# Substitutions in a minibinder against a DinB family protein

The target is a DinB family protein from Bacillales.

Target sequence: MNDLNGLKQLLFEELELIVRTTTNLIHKIQDEHWGYRPAENMRTLQELVHHLVSVPATDLLILQEKSEAEIRELEASINADGVEKDKLINWMTSGLADVKSYMSSLTDEEFMQKKTKPFYLEHGSSQAKWLIEIVTHAQHHRAQMFNYLKEQGYEVNMFDLY

Starting binder sequence: GDDFFDFDFDDDDPIDFDAFGRMSLTAKGVVLLFINRYLGVRAVNDDEDEDDEEFELFMALQGEDFLDKIEKFGDQKEDAIRFVRAFVRAFRNH

This is the structural model for those sequences.
């Protein structure tokens, strides 16, 4: 097809990889480690996992210019699932599916040119930039999660990320 | 062995940003996603003295994935290979 579709598919594949590898990392978490906090000013492992699995769904609402209240309600629903691994994983996989569906629905012009603003900024980003940001945002927090697990003595390596 | 990323110490090929700029969006994406994965692995808390064989295997597998993805880009394939190799070499500078 066209060059834009090729780029979009590469980004979907990368996000799919991030979701799959995050799922595998979540399955490794031992019950006693959910409360691990590396430093006073850092999230616990539980808080980090809640944020990480929320990334596709919450960033999608943000880029669609949904209200802050809708975003906070989604976050509260995810947080309420506590340490239920299957439920947390389902949030991330469902969010991934919604991101792919939305981005696939855009025309080439919309993907490259339509700008939407997050509720916390005065300027917007193109839908293409938003898709890149979702990938890098999830990757960033997966790297934090990897390091949390390594610090707790888990045997994890680069093949747990790729 | 298989040495896609086996770099000669005397090789001084610079990173060719003009060639990169001429690539299609998808070819740029393939190059940048490979680089992003490479940097991502180097940035996480990797084990000091982690088995060099594991890193070599990782690089071989990522190199094969990269080559599979760029196969269809004709003349840009060679530019993409040169770009990635030059980047990794520059990053590994001791």
């Amino acid at each position: 097809m066209n060059d834009l579709n090729g780029l979009k598919q590469l980004l979907f594949e990368e996000l799919e990889l991030i979701v799959r590898t995050t799922t595998n990392l979540i399955h490794k978490i031992q019950d006693e480690h959910w409360g691990y906090r590396p430093a006073e000013n850092m999230r616990t492992l539980q808080e980090l996992v809640h944020h990480l699995v929320s990334v596709p769904a919450t960033d999608l609402l943000i880029l669609q210019e949904k209200s802050e209240a809708e975003i906070r309600e989604l976050e509260a629903s995810i947080n309420a699932d506590g340490v239920e691994k299957d439920k947390l994983i389902n949030w991330m996989t469902s969010g991934l599916a919604d991101v792919k569906s939305y981005m696939s629905s855009l025309t080439d012009e919309e993907f490259m040119q339509k700008k939407t603003k997050p509720f916390y900024l005065e300027h917007g980003s193109s839908q293409a930039k938003w898709l890149i940001e979702i990938v890098t945002h999830a990757q960033h927090h997966r790297a934090q999660m990897f390091n949390y697990l390594k610090e707790q003595g888990y045997e994890v390596n680069m093949f747990d990320l790729y | 062995g298989d040495d896609f990323f086996d770099f000669d110490f005397d090789d001084d090929d610079p990173i060719d940003f003009d060639a990169f700029g001429r690539m299609s969006l998808t070819a740029k994406g393939v190059v940048l996603l490979f680089i992003n994965r490479y940097l991502g692995v180097r940035a996480v808390n990797d084990d000091e003295d982690e088995d060099d064989e594991e890193f070599e295997l990782f690089m071989a597998l990522q190199g094969e994935d990269f080559l599979d993805k760029i196969e269809k880009f004709g003349d840009q394939k060679e530019d993409a290979i040169r770009f990635v190799r030059a980047f990794v070499r520059a990053f590994r500078n001791h």

All structures and binding effects described here are model predictions, and experiments might show something different.

## Design 1

The binder receives aspartate in place of Ser24, lysine in place of Leu33, arginine in place of Glu50 and aspartate in place of Glu54. It is predicted to bind more weakly than the starting sequence, which remains the working design.

Lys33 forms salt bridges with target Glu13 and Glu14 but gives up the leucine's contact with target Leu10. Where Ser24 hydrogen-bonds to target Asp3, Asp24 brings two negative charges together, and binder Thr26 loses its hydrogen bond to the backbone of target Leu7. These costs may outweigh the new salt bridges.

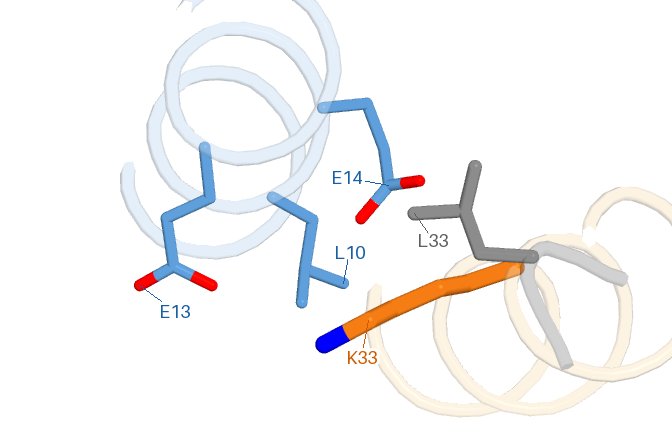
Lysine (orange) in place of binder Leu33 (gray), with target Leu10, Glu13 and Glu14 in blue. Each close-up shows one of several predicted models, with close polar atoms joined by dashes; a bond that most other predictions lack is treated as absent in the text.

## Design 2

With histidine in place of Asn36 and methionine in place of Phe55, the design is expected to be a much weaker binder. Asn36, in binder helix 2, hydrogen-bonds to target Gln139, whereas histidine only rests against it. Met55, in helix 3, still touches target Met158. Elsewhere, binder Ser24 loses its bond to target Asp3, while binder Lys69 gains a salt bridge with target Glu13. These modest changes do not fully explain so large a decline.

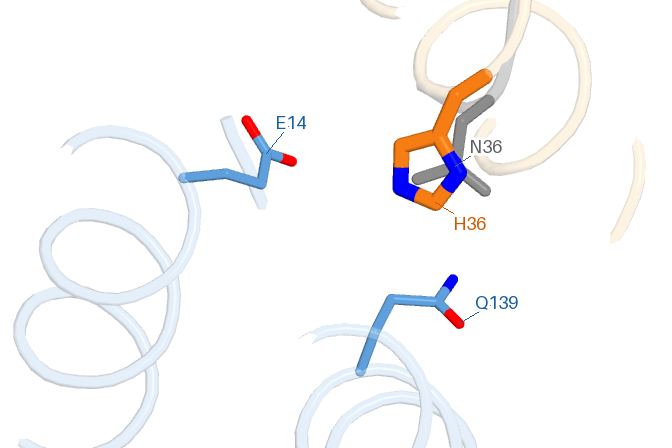
Histidine in place of binder Asn36, with target Glu14 and Gln139.

## Design 3

Tryptophan in place of both Leu25 and Leu33, in binder helix 2, leaves predicted binding about the same. Trp25 keeps the backbone hydrogen bond to target Asp3 and adds packing against Asp3, Leu4, Leu7 and Met112. Trp33 trades packing against target Leu10 and Glu14 for a hydrogen bond to Glu14. A gain at one site may offset a loss at the other, and neither substitution is kept.

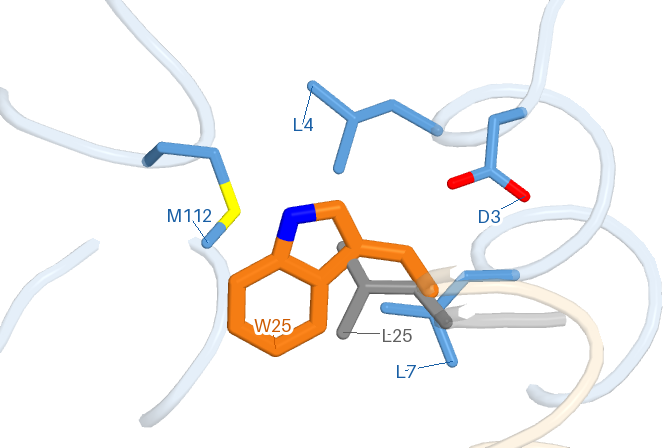
Tryptophan in place of binder Leu25, with target Asp3, Leu4, Leu7 and Met112.

## Design 4

This design has lysine in place of Thr26, tryptophan in place of Leu33, aspartate in place of Asn45 and glutamine in place of Asp47. It is predicted to bind more weakly.

Binder Thr26 hydrogen-bonds to target Asp3 and the backbone of Leu7. Lysine merely touches Asp3, and binder residues 24 and 25 also lose their bonds to it. Loss of this network is a plausible cause, though it is not tested alone. Trp33 again bonds to target Glu14, and Asp45 preserves its loop's contacts with target Asn147.

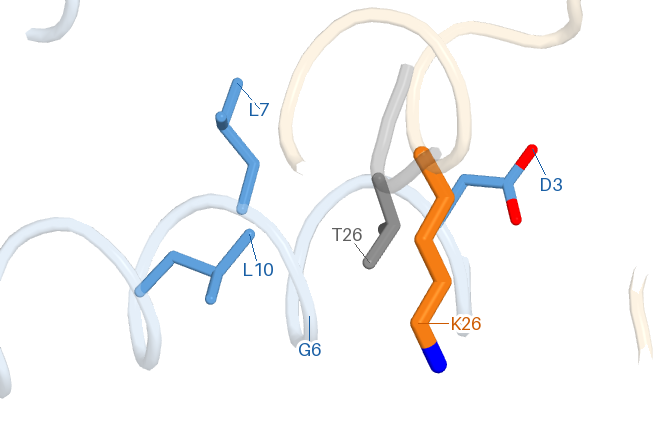
Lysine in place of binder Thr26, with target Asp3, Gly6, Leu7 and Leu10.

## Design 5

Arginine in place of Leu25, glutamine in place of Arg37, methionine in place of Val41 and lysine in place of Glu54 give a design expected to be a far weaker binder. It cannot be placed reliably on the target, so its contacts are unknown. In the working design, Arg37 forms a salt bridge with target Glu14, and Val41 fits against target Met158 and Tyr162. Removing that charge and lengthening that side chain could both unsettle helix 2.

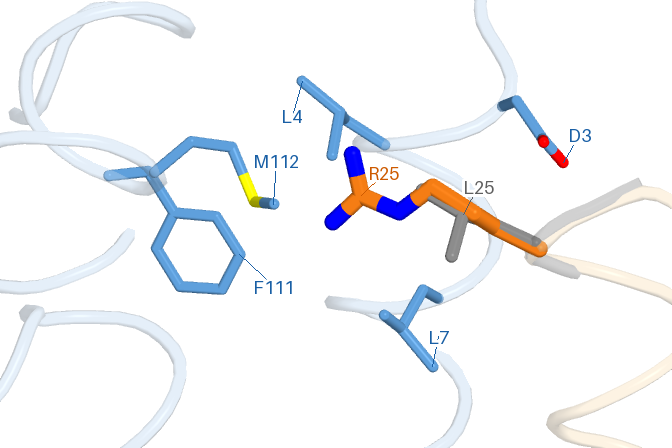
Arginine in place of binder Leu25, overlaid on the working design's pose, with target Asp3, Leu4, Leu7 and Met112.

## Design 6

The binder takes isoleucine in place of Leu25, histidine in place of Glu54, glutamate in place of Leu57 and tyrosine in place of Phe58, and is predicted to bind more weakly. Ile25 reaches target Leu4 and Leu7 but loses the backbone bond to Asp3. In helix 3, Tyr58 keeps the phenylalanine's partners, and His54 and Glu57 lie against target Phe159. A carboxylate probably suits that nonpolar ring less well than leucine does.

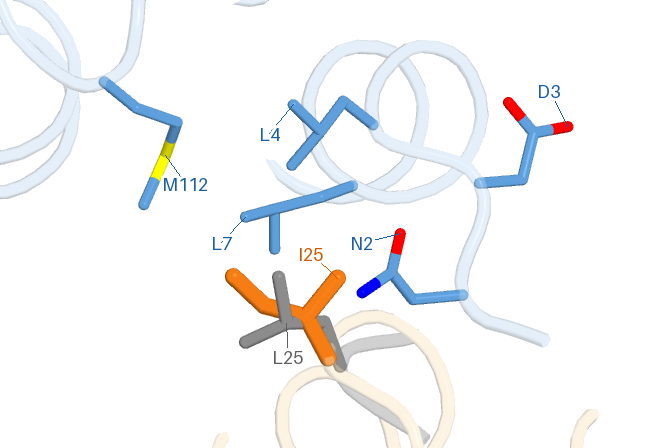
Isoleucine in place of binder Leu25, with target Asp3, Leu4 and Leu7.

## Design 7

With valine in place of Leu33 and aspartate in place of Gly40, the binder is predicted to bind more tightly and becomes the working design.

Gly40, in helix 2, has no side chain and only grazes target Gln139. Aspartate packs against target Gln139 and Tyr162, forms a salt bridge with Arg142 and hydrogen-bonds to Tyr162. The smaller Val33 still touches target Glu14 but no longer Leu10. Giving the new carboxylate both a positive partner and a hydrogen-bond donor is probably favorable, although the substitutions are not tested separately.

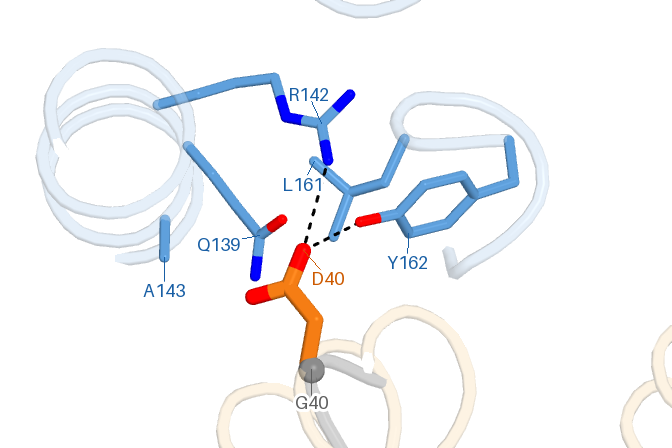
Aspartate in place of binder Gly40, with target Gln139, Arg142 and Tyr162.

## Design 8

Here the binder carries phenylalanine in place of Leu25, arginine in place of Thr26, aspartate in place of Glu54 and methionine in place of Phe55. Predicted binding is essentially unchanged, so design 7 stays the working design.

Phe25 adds contacts with target Leu4, Leu7 and Met112, as tryptophan does. Arg26 retains its backbone bond to target Asp3 but lacks threonine's other hydrogen bonds. Asp54 loses a bond to target Asn157, and Met55 scarcely reaches target Met158. The added nonpolar packing may balance these losses.

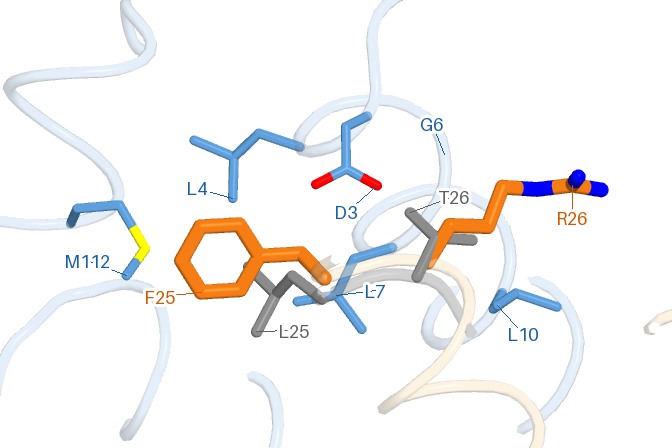
Arginine in place of binder Thr26 and phenylalanine in place of Leu25, with target Asp3, Leu4, Gly6, Leu7 and Met112.

## Design 9

The substitutions are aspartate in place of Asn36, proline in place of Arg37, threonine in place of Val44 and leucine in place of Phe55. A much weaker binder is expected, and the modelled complex is too uncertain to show new contacts. Proline cannot replace arginine's salt bridge with target Glu14 and may distort helix 2. Threonine would put a hydroxyl where valine meets the nonpolar target residues Ala143, Phe146 and Leu161.

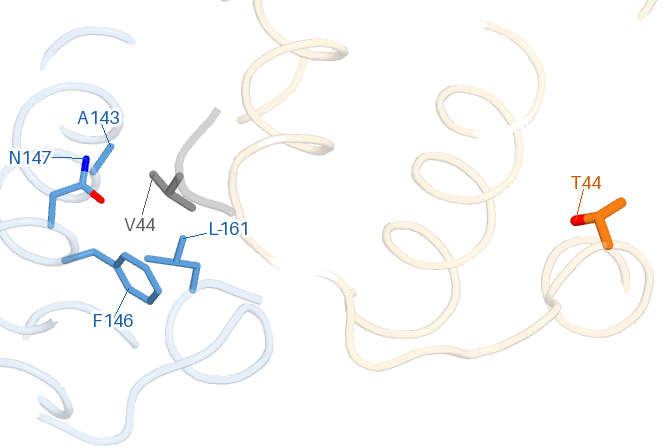
Threonine in place of binder Val44, overlaid on the working design's pose, with target Ala143, Phe146, Asn147 and Leu161.

## Design 10

This design has proline in place of Ser24, leucine in place of Asn36, lysine in place of Glu48 and methionine in place of Phe58. It is expected to be a stronger binder, and all four substitutions pass into the working design.

Where Asn36 hydrogen-bonds to target Gln139, Leu36 does so through its backbone and also packs against target Thr136. Met58 keeps the phenylalanine's contacts with target Met158, Phe159 and Tyr162. In the loops, Pro24 only brushes target Asp3, and Lys48 has no lasting contact. Elsewhere, binder Leu25 and Leu32 reach target Met112 and Ile132, respectively, and the backbone of binder Ala43 bonds to target Asn147, while binder Val33 and Lys69 lose contacts. Helix 2 may sit better overall, but no single substitution can be credited.

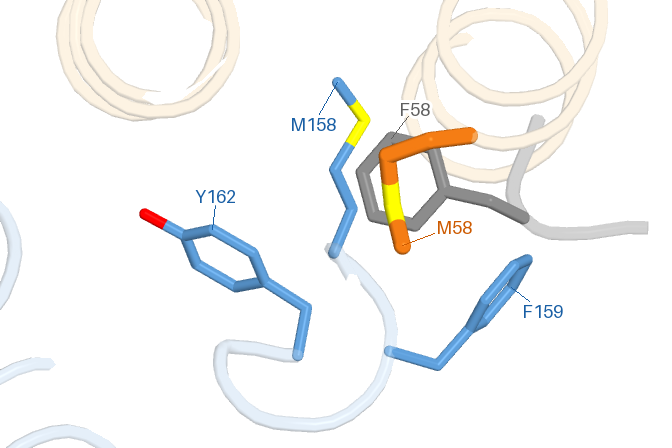
Methionine in place of binder Phe58, with target Met158, Phe159 and Tyr162.

## Design 11

Lysine in place of Leu25 and tyrosine in place of Phe55 yield a design predicted to bind more weakly. Lys25 keeps its contacts with target Asp3 and Met112 but loses Leu4 and Leu7, suggesting that a charged side chain suits this nonpolar patch poorly. Tyr55 makes only marginal contact with target Met158, and binder Val44 and Asp46 lose their interactions with target Lys150.

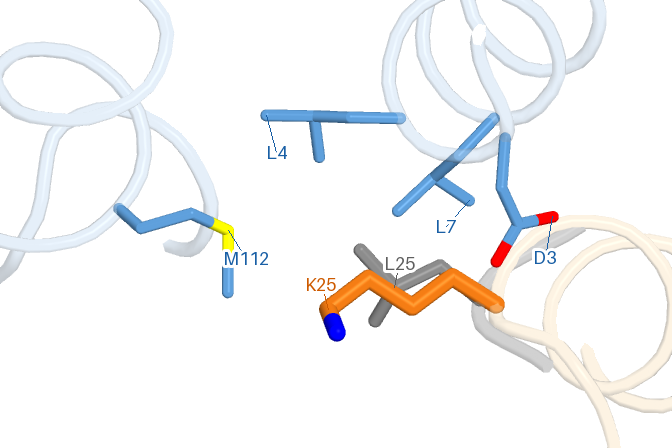
Lysine in place of binder Leu25, with target Asp3, Leu4, Leu7 and Met112.

## Design 12

With glutamate in place of Ala43 and proline in place of Asp52, the binder is predicted to bind about as tightly as the working design, which is retained. Glu43, in helix 2, touches target Ala143 but lacks alanine's backbone bond to target Asn147. Binder Asp46 loses its salt bridge with target Lys150, while binder Lys69 regains target Leu10. Loop position 52 has no stable contact in either form. The gains and losses appear to cancel.

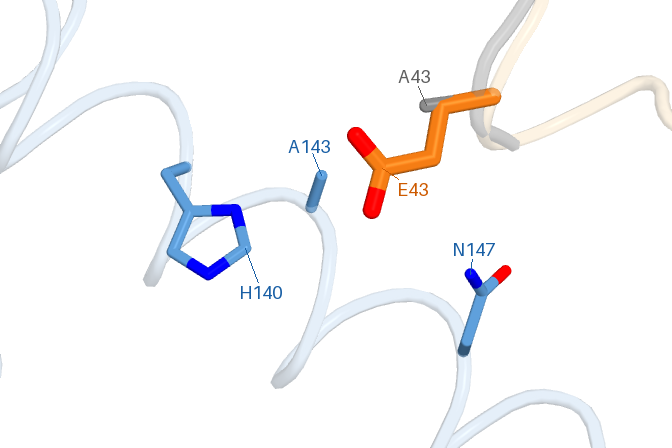
Glutamate in place of binder Ala43, with target His140, Ala143 and Asn147.

## Design 13

Glutamate in place of Ala43 now comes with glutamate in place of Lys72, and the design is expected to be a far weaker binder. Glu43 hydrogen-bonds to target His140 and touches Ala143, again without the Asn147 bond. Binder Leu25 loses target Leu7 and Met112, and binder Thr26 loses its bond to Leu7. Loop position 72 has no persistent contact before or after, so any effect of its charge reversal is presumably indirect.

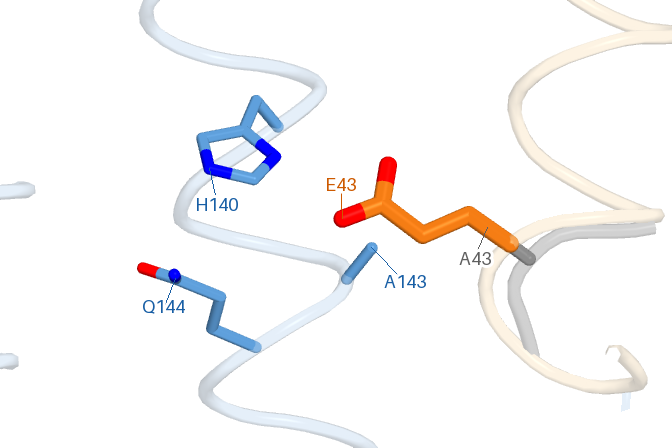
Glutamate in place of binder Ala43, with target His140, Ala143 and Gln144.

## Design 14

Pairing glutamate in place of Ala43 with asparagine in place of Asp49 gives a design predicted to bind more weakly. Glu43 bonds to target His140 while keeping the backbone bond to Asn147, and loop position 49 makes no steady contact. Binder Thr26 again loses its bond to target Leu7, and binder Val41 loses target Tyr162, although helix 3 gains contacts. The three Glu43 designs differ in outcome, which leaves that residue's own effect unclear.

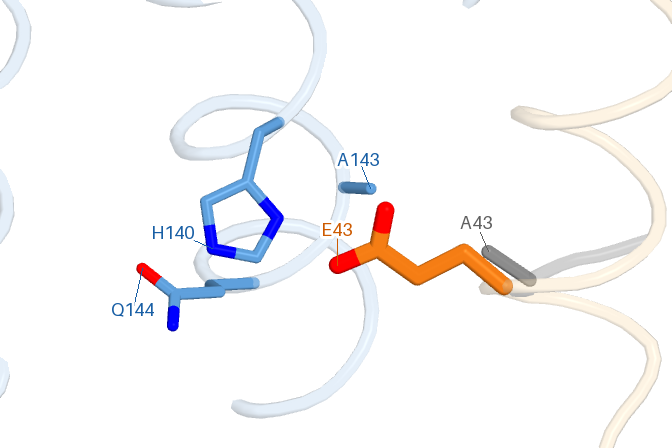
Glutamate in place of binder Ala43, beside target His140, Ala143 and Gln144.

## Design 15

Isoleucine in place of both Val30 and Leu32, in binder helix 2, makes little difference to predicted binding and is not carried forward. Ile30 lies against target Leu10 as valine does. Ile32 loses the leucine's contact with target Ile132, perhaps offset by binder Val33 and Lys69 reaching Leu10.

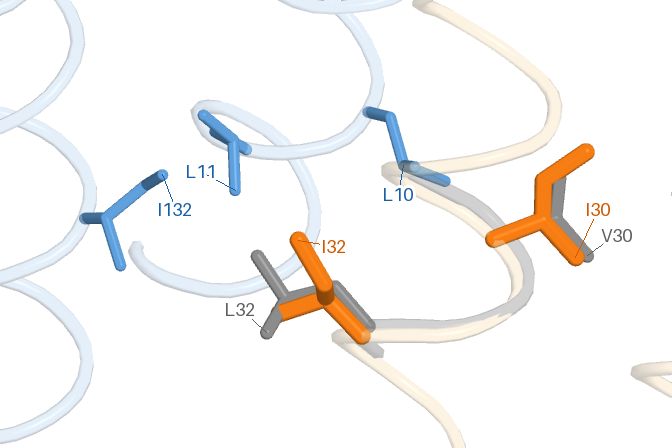
Isoleucine in place of binder Val30 and Leu32, with target Leu10, Leu11 and Ile132.

## Final design and target preferences

Design 10 is the best overall and is predicted to bind far more tightly than the starting binder. It combines Val33 and Asp40 from design 7 with Pro24, Leu36, Lys48 and Met58.

Final sequence: GDDFFDFDFDDDDPIDFDAFGRMPLTAKGVVLVFILRYLDVRAVNDDKDEDDEEFELMMALQGEDFLDKIEKFGDQKEDAIRFVRAFVRAFRNH

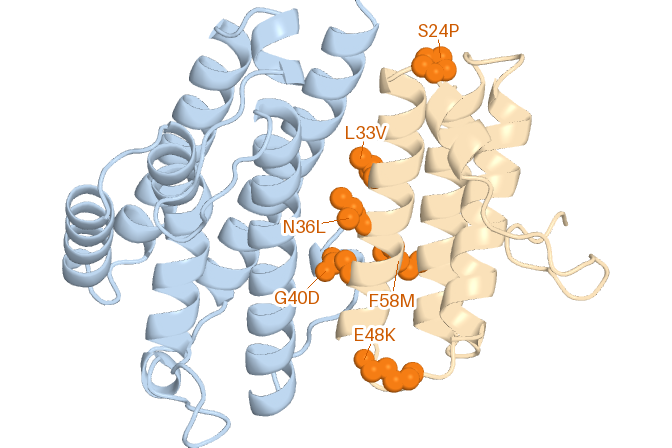
The final complex, with the target pale blue, the binder pale orange and side chains that differ from the start as orange spheres.

The predictions favor an interface carried by binder helices 2 and 3, although each preference is inferred from combined substitutions. In helix 2, they favor polar residues with matching target partners: threonine at 26 for Asp3 and the Leu7 backbone, arginine at 37 for Glu14, and aspartate at 40 for Arg142 and Tyr162. Nonpolar side chains suit binder position 25 against target Leu4, Leu7 and Met112, position 36 against Thr136, position 41 against Met158 and Tyr162, and position 44 against Ala143, Phe146 and Leu161. In helix 3, nonpolar residues at 55, 57 and 58 cover target Met158, Phe159 and Tyr162.

The predictions disfavor designs with a negative charge at binder position 24, charged or hydroxyl-bearing residues at these nonpolar sites, or proline or glutamine in place of Arg37. They do not reliably reward a new salt bridge or hydrogen bond when existing contacts are lost along with it.